# Varying a nanobody against a DUF1828 domain

A single histidine sat in a loop at the site studied here, in the company of acidic residues, arginines and tyrosines. The site belonged to a DUF1828 domain-containing protein from the Terrabacteria group, and the binder was a nanobody. All structures and outcomes came from computer models of the interface, not from measurements.

Target sequence: MLDLYEAVKNCKLGAFLRTFENRIIITTLIFFKNYDESVALYIEPTDEENTYIISDCHSVTDYWETMYINPDDFKEQISKIGISFEDRCFNSKIYATNEQDLHSSIWRFIEKLFLLANIELLK

Starting nanobody: QVQLQESGGGLVQAGGSLRLSCAASGYTVSDARNGWYRQAPGKEREFVAAINWAGSTNYADSVKGRFTISRDNAKNTVYLQMNSLKPEDTAVYYCAAKLLRGSGYRYWGQGTQVTVSS

Computed backbone of the complex, before any changes:
Amino acid sequence: MLDLYEAVKNCKLGAFLRTFENRIIITTLIFFKNYDESVALYIEPTDEENTYIISDCHSVTDYWETMYINPDDFKEQISKIGISFEDRCFNSKIYATNEQDLHSSIWRFIEKLFLLANIELLK
Amino acid sequence: QVQLQESGGGLVQAGGSLRLSCAASGYTVSDARNGWYRQAPGKEREFVAAINWAGSTNYADSVKGRFTISRDNAKNTVYLQMNSLKPEDTAVYYCAAKLLRGSGYRYWGQGTQVTVSS
């Protein structure tokens, strides 16, 4: 079984890792354009083996709100990115049996967040 | 149980200053993105300012240079210093929080009225 905390730590995404219950919270060093707040993430195991939930901790919706981007104007573009949305957070289910697969999945999730942050450019 | 209580609203003349306070309980303000929002009659609630867990701040363009958000971790309180107030700043001001460890749910205070007379 993957040691989730150590695997996430070794991804070297950010300034701080914290734990809360089974959730690992990541304060990254990643920033959206013209925005002074870093992206936050969390990752947690599920009841399915080698399966995790990753979330943006409302980073995209905070960004949209601050930059006056109305997601209702971009519903089709958002849906094409293929990412789940619930309670103002974007999230994805990840399957990973080793550290390398976990890191790749985390970076693919971050790429989707950048697409969402730049949604106005995706015509 | 998360609770947010605003205070410091009132009537002030244009050009004046007010300081709003938001006393927080049920969470630590340094573990959240804390913000101020406002709603004028007949308008949608709008973002004013935020301070996140790392101490980084963001402001709406309409208040930059005039308003300052800050926090006092020892008192678990968030502040909005409002200077050079204009009649357009008249609104109900709400404190809000999104917890770093939460699901993205935004907690709201009850609001405090700020009225800026000409």

Numbering runs sequentially along each chain, with no antibody scheme. Each step mutated the baseline, the best design so far, and was compared with it. The starting nanobody had no reliably modelled position on the target.

## Step 1: R33L and R101N

With R33L in CDR1 and R101N in CDR3, the nanobody was predicted to bind more weakly. Two positive charges gave way to neutral side chains, but neither design docked convincingly, and the two effects could not be separated.

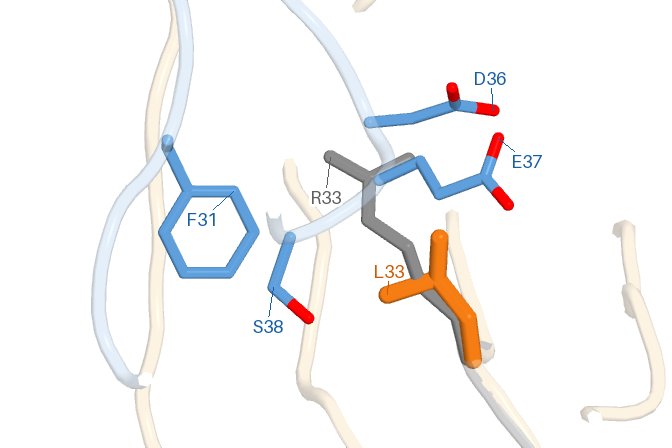
R33L near target F31, D36, E37 and S38, with the old binder overlaid on the new pose; close-ups show old side chains gray, new ones orange and target residues blue. Only one of the repeated predictions is pictured each time, with dashes for its possible hydrogen bonds; the text follows the consensus of the predictions, so the two can differ.

## Step 2: N52G

N52G, in CDR2, reduced predicted binding. Glycine removes an amide capable of hydrogen bonding and loosens the backbone, though without a trustworthy pose neither effect could be tied to the result.

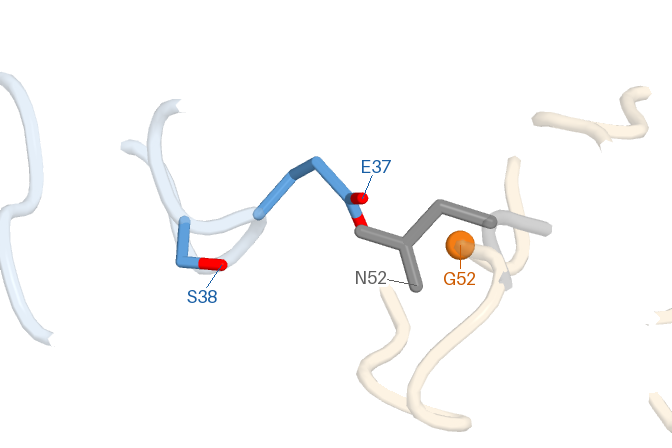
N52G with target E37 and S38.

## Step 3: N58R

The CDR2 mutation N58R came out behind in the prediction. A compact neutral side chain became long and positive, and the nanobody's placement stayed too uncertain to show why that mattered.

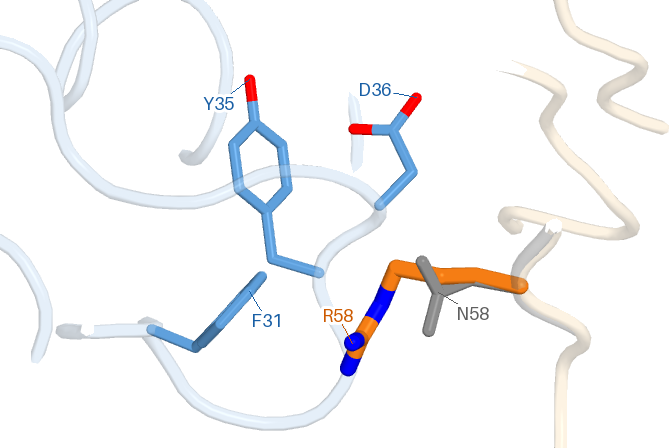
N58R near target F31, Y35 and D36, with the old binder overlaid on the new pose.

## Step 4: G104S

G104S, in CDR3, was predicted to bind worse. Serine permits fewer backbone shapes than glycine and may have constrained the loop, but there were no dependable contacts to support that inference.

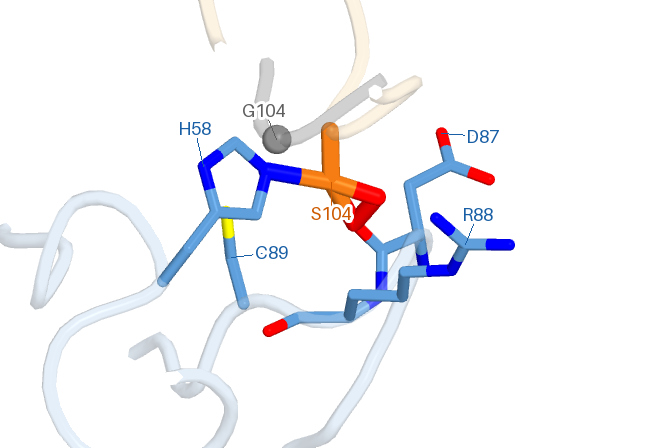
G104S with target H58, D87, R88 and C89.

## Step 5: R33K

R33K scored below the baseline in predicted binding. Lysine kept the positive charge in CDR1 but lacked arginine's flat, hydrogen-bonding guanidinium group. Charge alone was perhaps not enough here, although the binding mode remained unresolved.

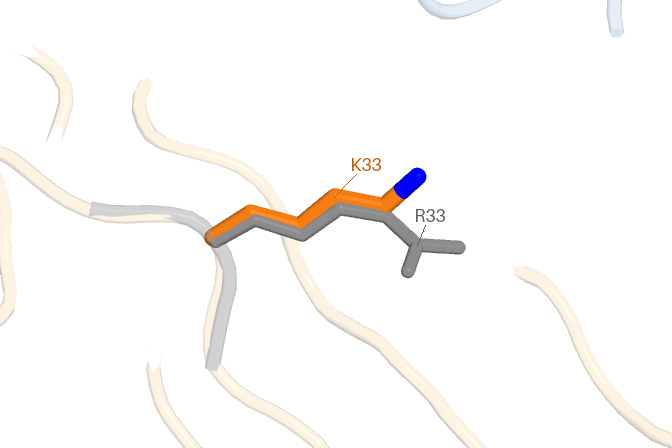
R33K with the old binder overlaid on the new pose and no target residue close enough to draw.

## Step 6: N52K

For N52K, predicted binding was reduced. This CDR2 mutation added length and positive charge where glycine had taken the side chain away. Again the models offered no firm contacts to explain the loss.

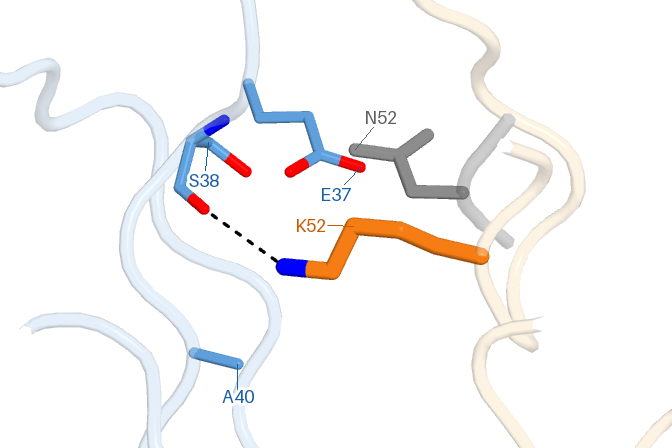
N52K with target E37, S38 and A40.

## Step 7: N52D and L100I

Pairing N52D in CDR2 with L100I in CDR3 gave weaker predicted binding. Aspartate kept asparagine's shape with a negative charge, while isoleucine moved leucine's branch closer to the backbone. The pose was uncertain, and either mutation could have been responsible.

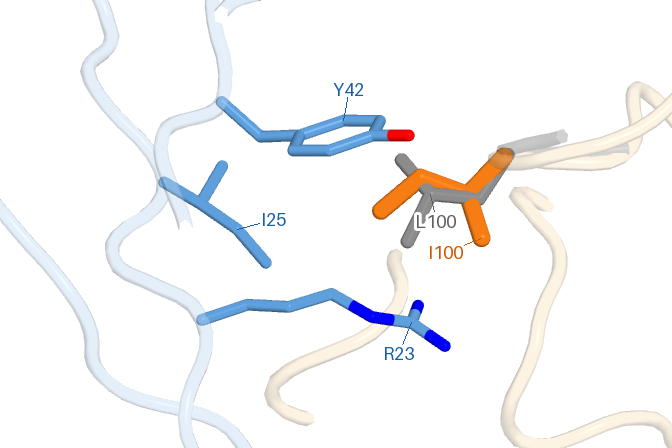
L100I near target R23, I25 and Y42, with the old binder overlaid on the new pose.

## Step 8: N52L and G102S

N52L and G102S together came out behind in the prediction. CDR2 exchanged a polar group for a hydrophobic one, and CDR3 gave up a flexible glycine. No credible docking emerged to distinguish their effects.

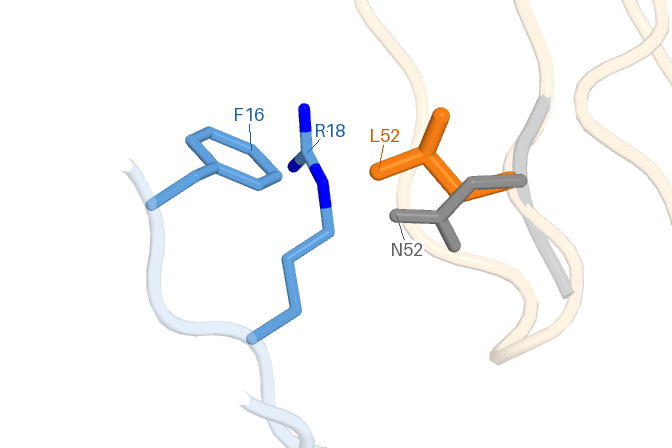
N52L near target F16 and R18, with the old binder overlaid on the new pose.

## Step 9: N52L

N52L alone was also predicted to bind more weakly, so the loss did not require G102S. Leucine is close to asparagine in size, which hinted that the neutral, polar amide mattered. The unsettled pose could not confirm this.

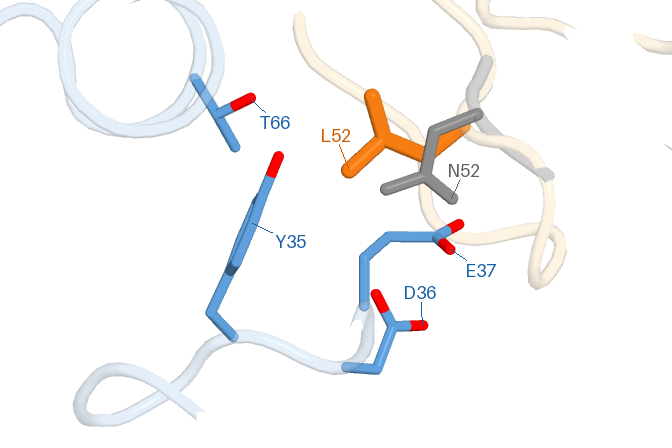
N52L near target Y35, D36, E37 and T66, with the old binder overlaid on the new pose.

## Step 10: N58I

N58I lowered predicted binding. Hydrophobic isoleucine, like charged arginine before it, seemed a poor substitute for this CDR2 asparagine, though no reliable interface showed why.

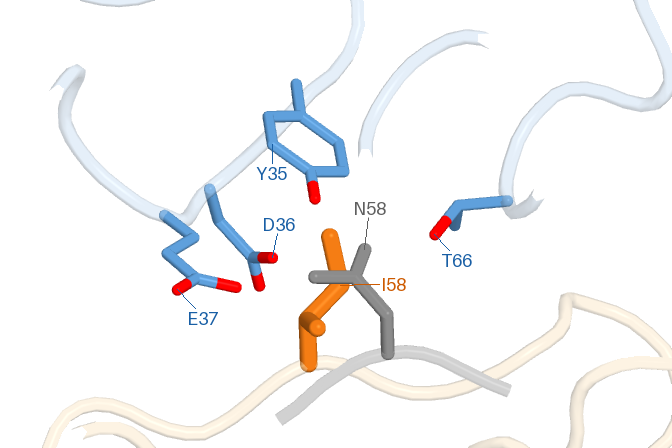
N58I with target Y35, D36, E37 and T66.

## Step 11: S56I

With S56I in CDR2, the design was predicted to bind worse. A small hydroxyl-bearing side chain became bulkier and wholly nonpolar. Its surroundings were too poorly defined to tell whether size or polarity was at issue.

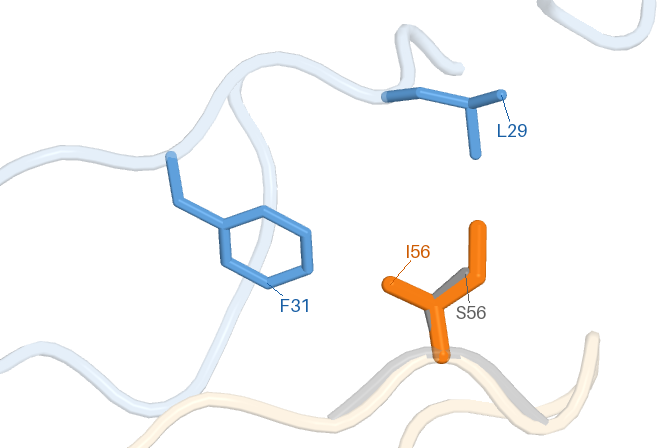
S56I near target L29 and F31, with the old binder overlaid on the new pose.

## Step 12: L99M

L99M, in CDR3, left predicted binding essentially unchanged. One hydrophobic side chain replaced another of similar size, and the pose stayed uncertain. The starting nanobody remained the baseline.

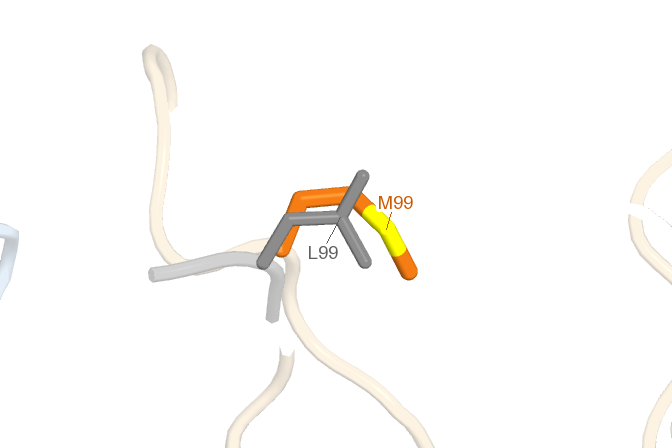
L99M, with no target residue close enough to draw.

## Step 13: R106E

R106E improved predicted binding and became the new baseline. With this charge reversal in CDR3, the nanobody took up a well-defined position on the target, where the arginine version had none.

The local contact did not explain the gain: binder E106 lay near target E65, and like charges repel. The benefit may have come from how the whole loop settled, since nearby binder K98 formed salt bridges with target D62 and E65.

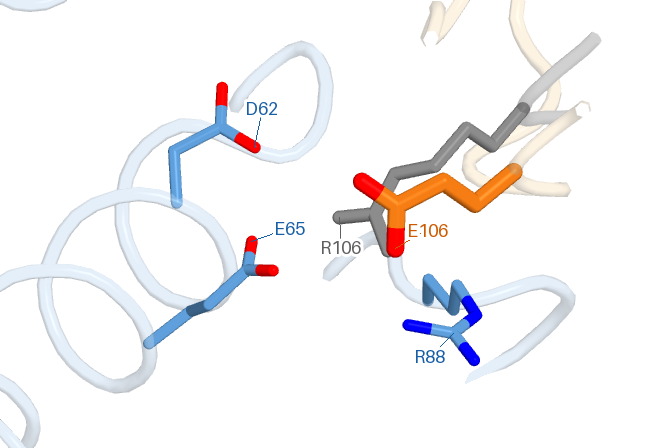
R106E with target D62, E65 and R88.

## Step 14: S103L

S103L, in CDR3, scored below the new baseline in predicted binding and was dropped. The serine had only grazed target H58, D87 and C89, yet with leucine the defined pose disappeared. A bulky hydrophobic group may have been hard to accommodate in these largely polar surroundings.

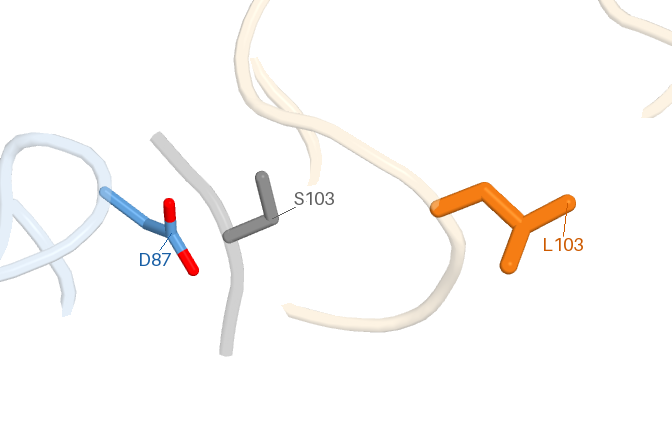
S103L near target D87, with the variant overlaid on the earlier design's pose.

## Step 15: W53I and K98F

The combination of W53I in CDR2 and K98F in CDR3 was predicted to bind more weakly. In the baseline, binder W53 rested against target A40. Binder K98 lay against target H58 and formed salt bridges with target D62 and E65, despite the like charge of nearby target R88.

The variant no longer docked reliably. Isoleucine offers less surface than tryptophan, and phenylalanine cannot form salt bridges, so either loss was a plausible cause. Neither mutation was kept.

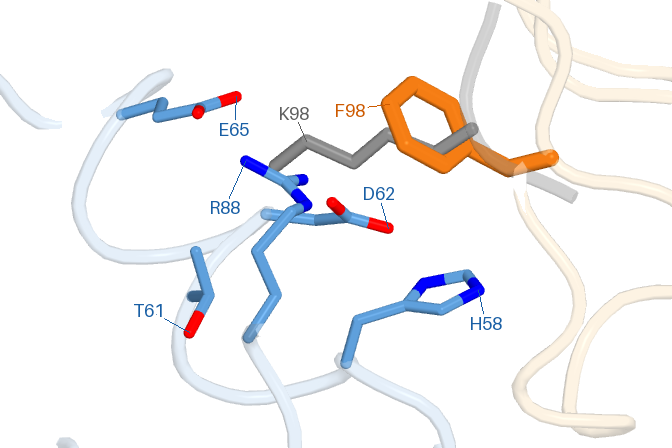
K98F with target H58, T61, D62, E65 and R88.

## Step 16: S56T

S56T came out far ahead in the prediction and joined R106E in the baseline. The CDR2 serine had packed against target E37, and threonine reached both D36 and E37 in that acidic loop.

The interface also shifted elsewhere. Binder N52 gained a hydrogen bond to target E37, and binder N58 traded packing against target Y35 for a hydrogen bond to target D36. In the framework, binder E46 lost its contact with target Y68, while binder F47 gave up a backbone hydrogen bond to that tyrosine and settled against target E65.

Threonine adds a methyl group while keeping the hydroxyl, which may have seated CDR2 more snugly. Isoleucine, tried on the starting design, shared its branching but was larger and lacked the polarity. The new hydrogen bonds also suggested why replacing either asparagine had been unfavorable.

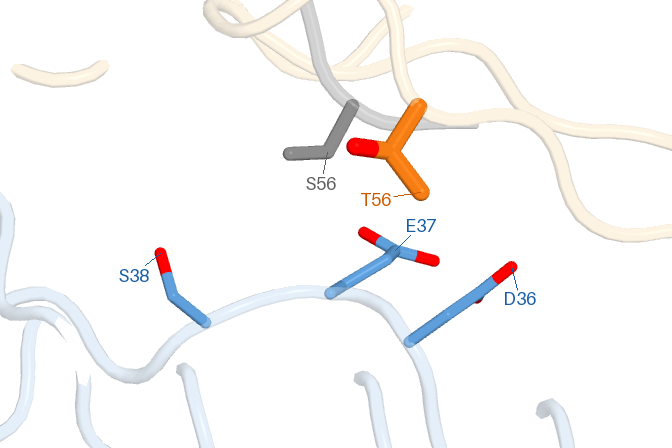
S56T with target D36, E37 and S38.

## Step 17: S103D

S103D reduced predicted binding and was not carried forward. In this baseline the CDR3 serine had brushed target R23, H58 and C89. Aspartate made similarly faint contact with target R23, D87 and C89, and formed no salt bridge.

Elsewhere, binder R33 gained packing against target E37, and binder L100 against target R18. However, binder N58 lost its hydrogen bond to target D36, and binder K98 came close to the positive target R88. An unpaired charge and these shifts plausibly outweighed the added packing.

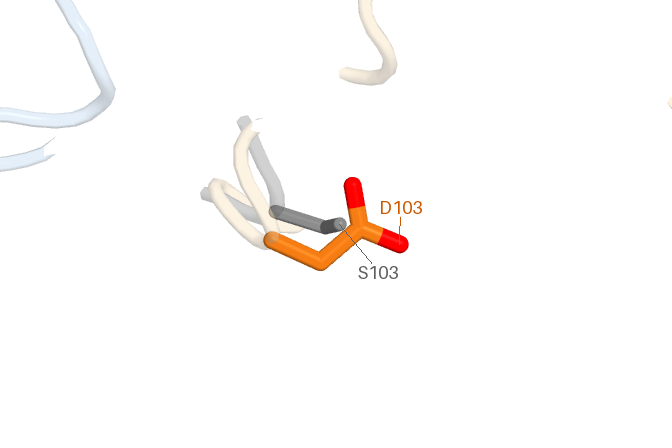
S103D, with no target residue close enough to draw.

## Step 18: R101G and S103D

With R101G and S103D together in CDR3, the nanobody was predicted to bind more tightly, and both were kept. Binder R101 had packed against target F20 and made a backbone hydrogen bond to target R23. Glycine gave up the packing but retained the hydrogen bond. Binder position 103, barely engaged as serine, now formed a salt bridge with target R23 and a hydrogen bond to target Y42.

Since S103D alone had fallen behind, the aspartate's value depended on R101G. Removing the arginine may have cleared bulk and competing positive charge from around target R23, or glycine may have let the loop bend into place. R101G was not tested alone, so its independent effect remained unknown.

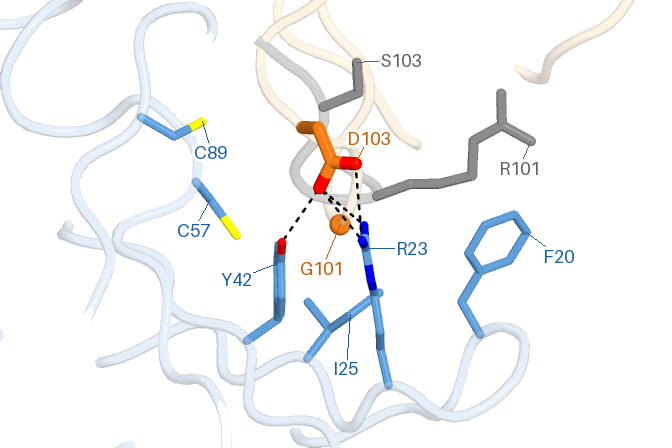
R101G and S103D with target F20, R23, I25, Y42, C57 and C89.

## The final design

The best design carried S56T, R101G, D103 in place of S103, and R106E. It was predicted to bind far better than the starting nanobody, with a confidently modelled interface.

Final nanobody: QVQLQESGGGLVQAGGSLRLSCAASGYTVSDARNGWYRQAPGKEREFVAAINWAGTTNYADSVKGRFTISRDNAKNTVYLQMNSLKPEDTAVYYCAAKLLGGDGYEYWGQGTQVTVSS

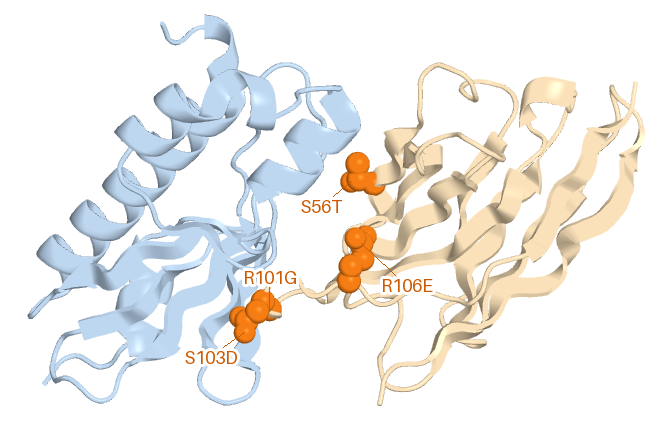
The final complex, with the target pale blue, the binder pale orange and side chains that differ from the start as orange spheres.

## What this target wants from a binder

The predictions favored positive side chains facing the target's acidic residues. In the final model, binder R33 formed salt bridges with target E37, D62 and E65, and binder K98 paired with target D62 while lying against the target's histidine, H58. Framework residues Y37 and F47 of the binder packed against target E65.

Opposite the target's arginines, the models favored acidic side chains: binder D31 met target R18, binder D103 met target R23, and binder E106 ultimately paired with target R88. Aspartate at 103 helped only alongside glycine at 101.

At the target's D36 and E37 loop, compact, neutral, polar residues were preferred, with binder N52 and N58 making hydrogen bonds and binder T56 packing closely. Hydrophobic contact came from binder W53 on target A40 and binder L100 on target I25 and T27.

The predictions disfavored replacing binder N52 or N58, shortening R33 to lysine, changing G104 to serine, putting bulky hydrophobic groups at 56 or 103, and losing W53 and K98 together. Many of those comparisons lacked a reliable pose, so they offered weaker guidance. Overall, the models favored matched charges on a CDR3 loop able to bring them to their partners.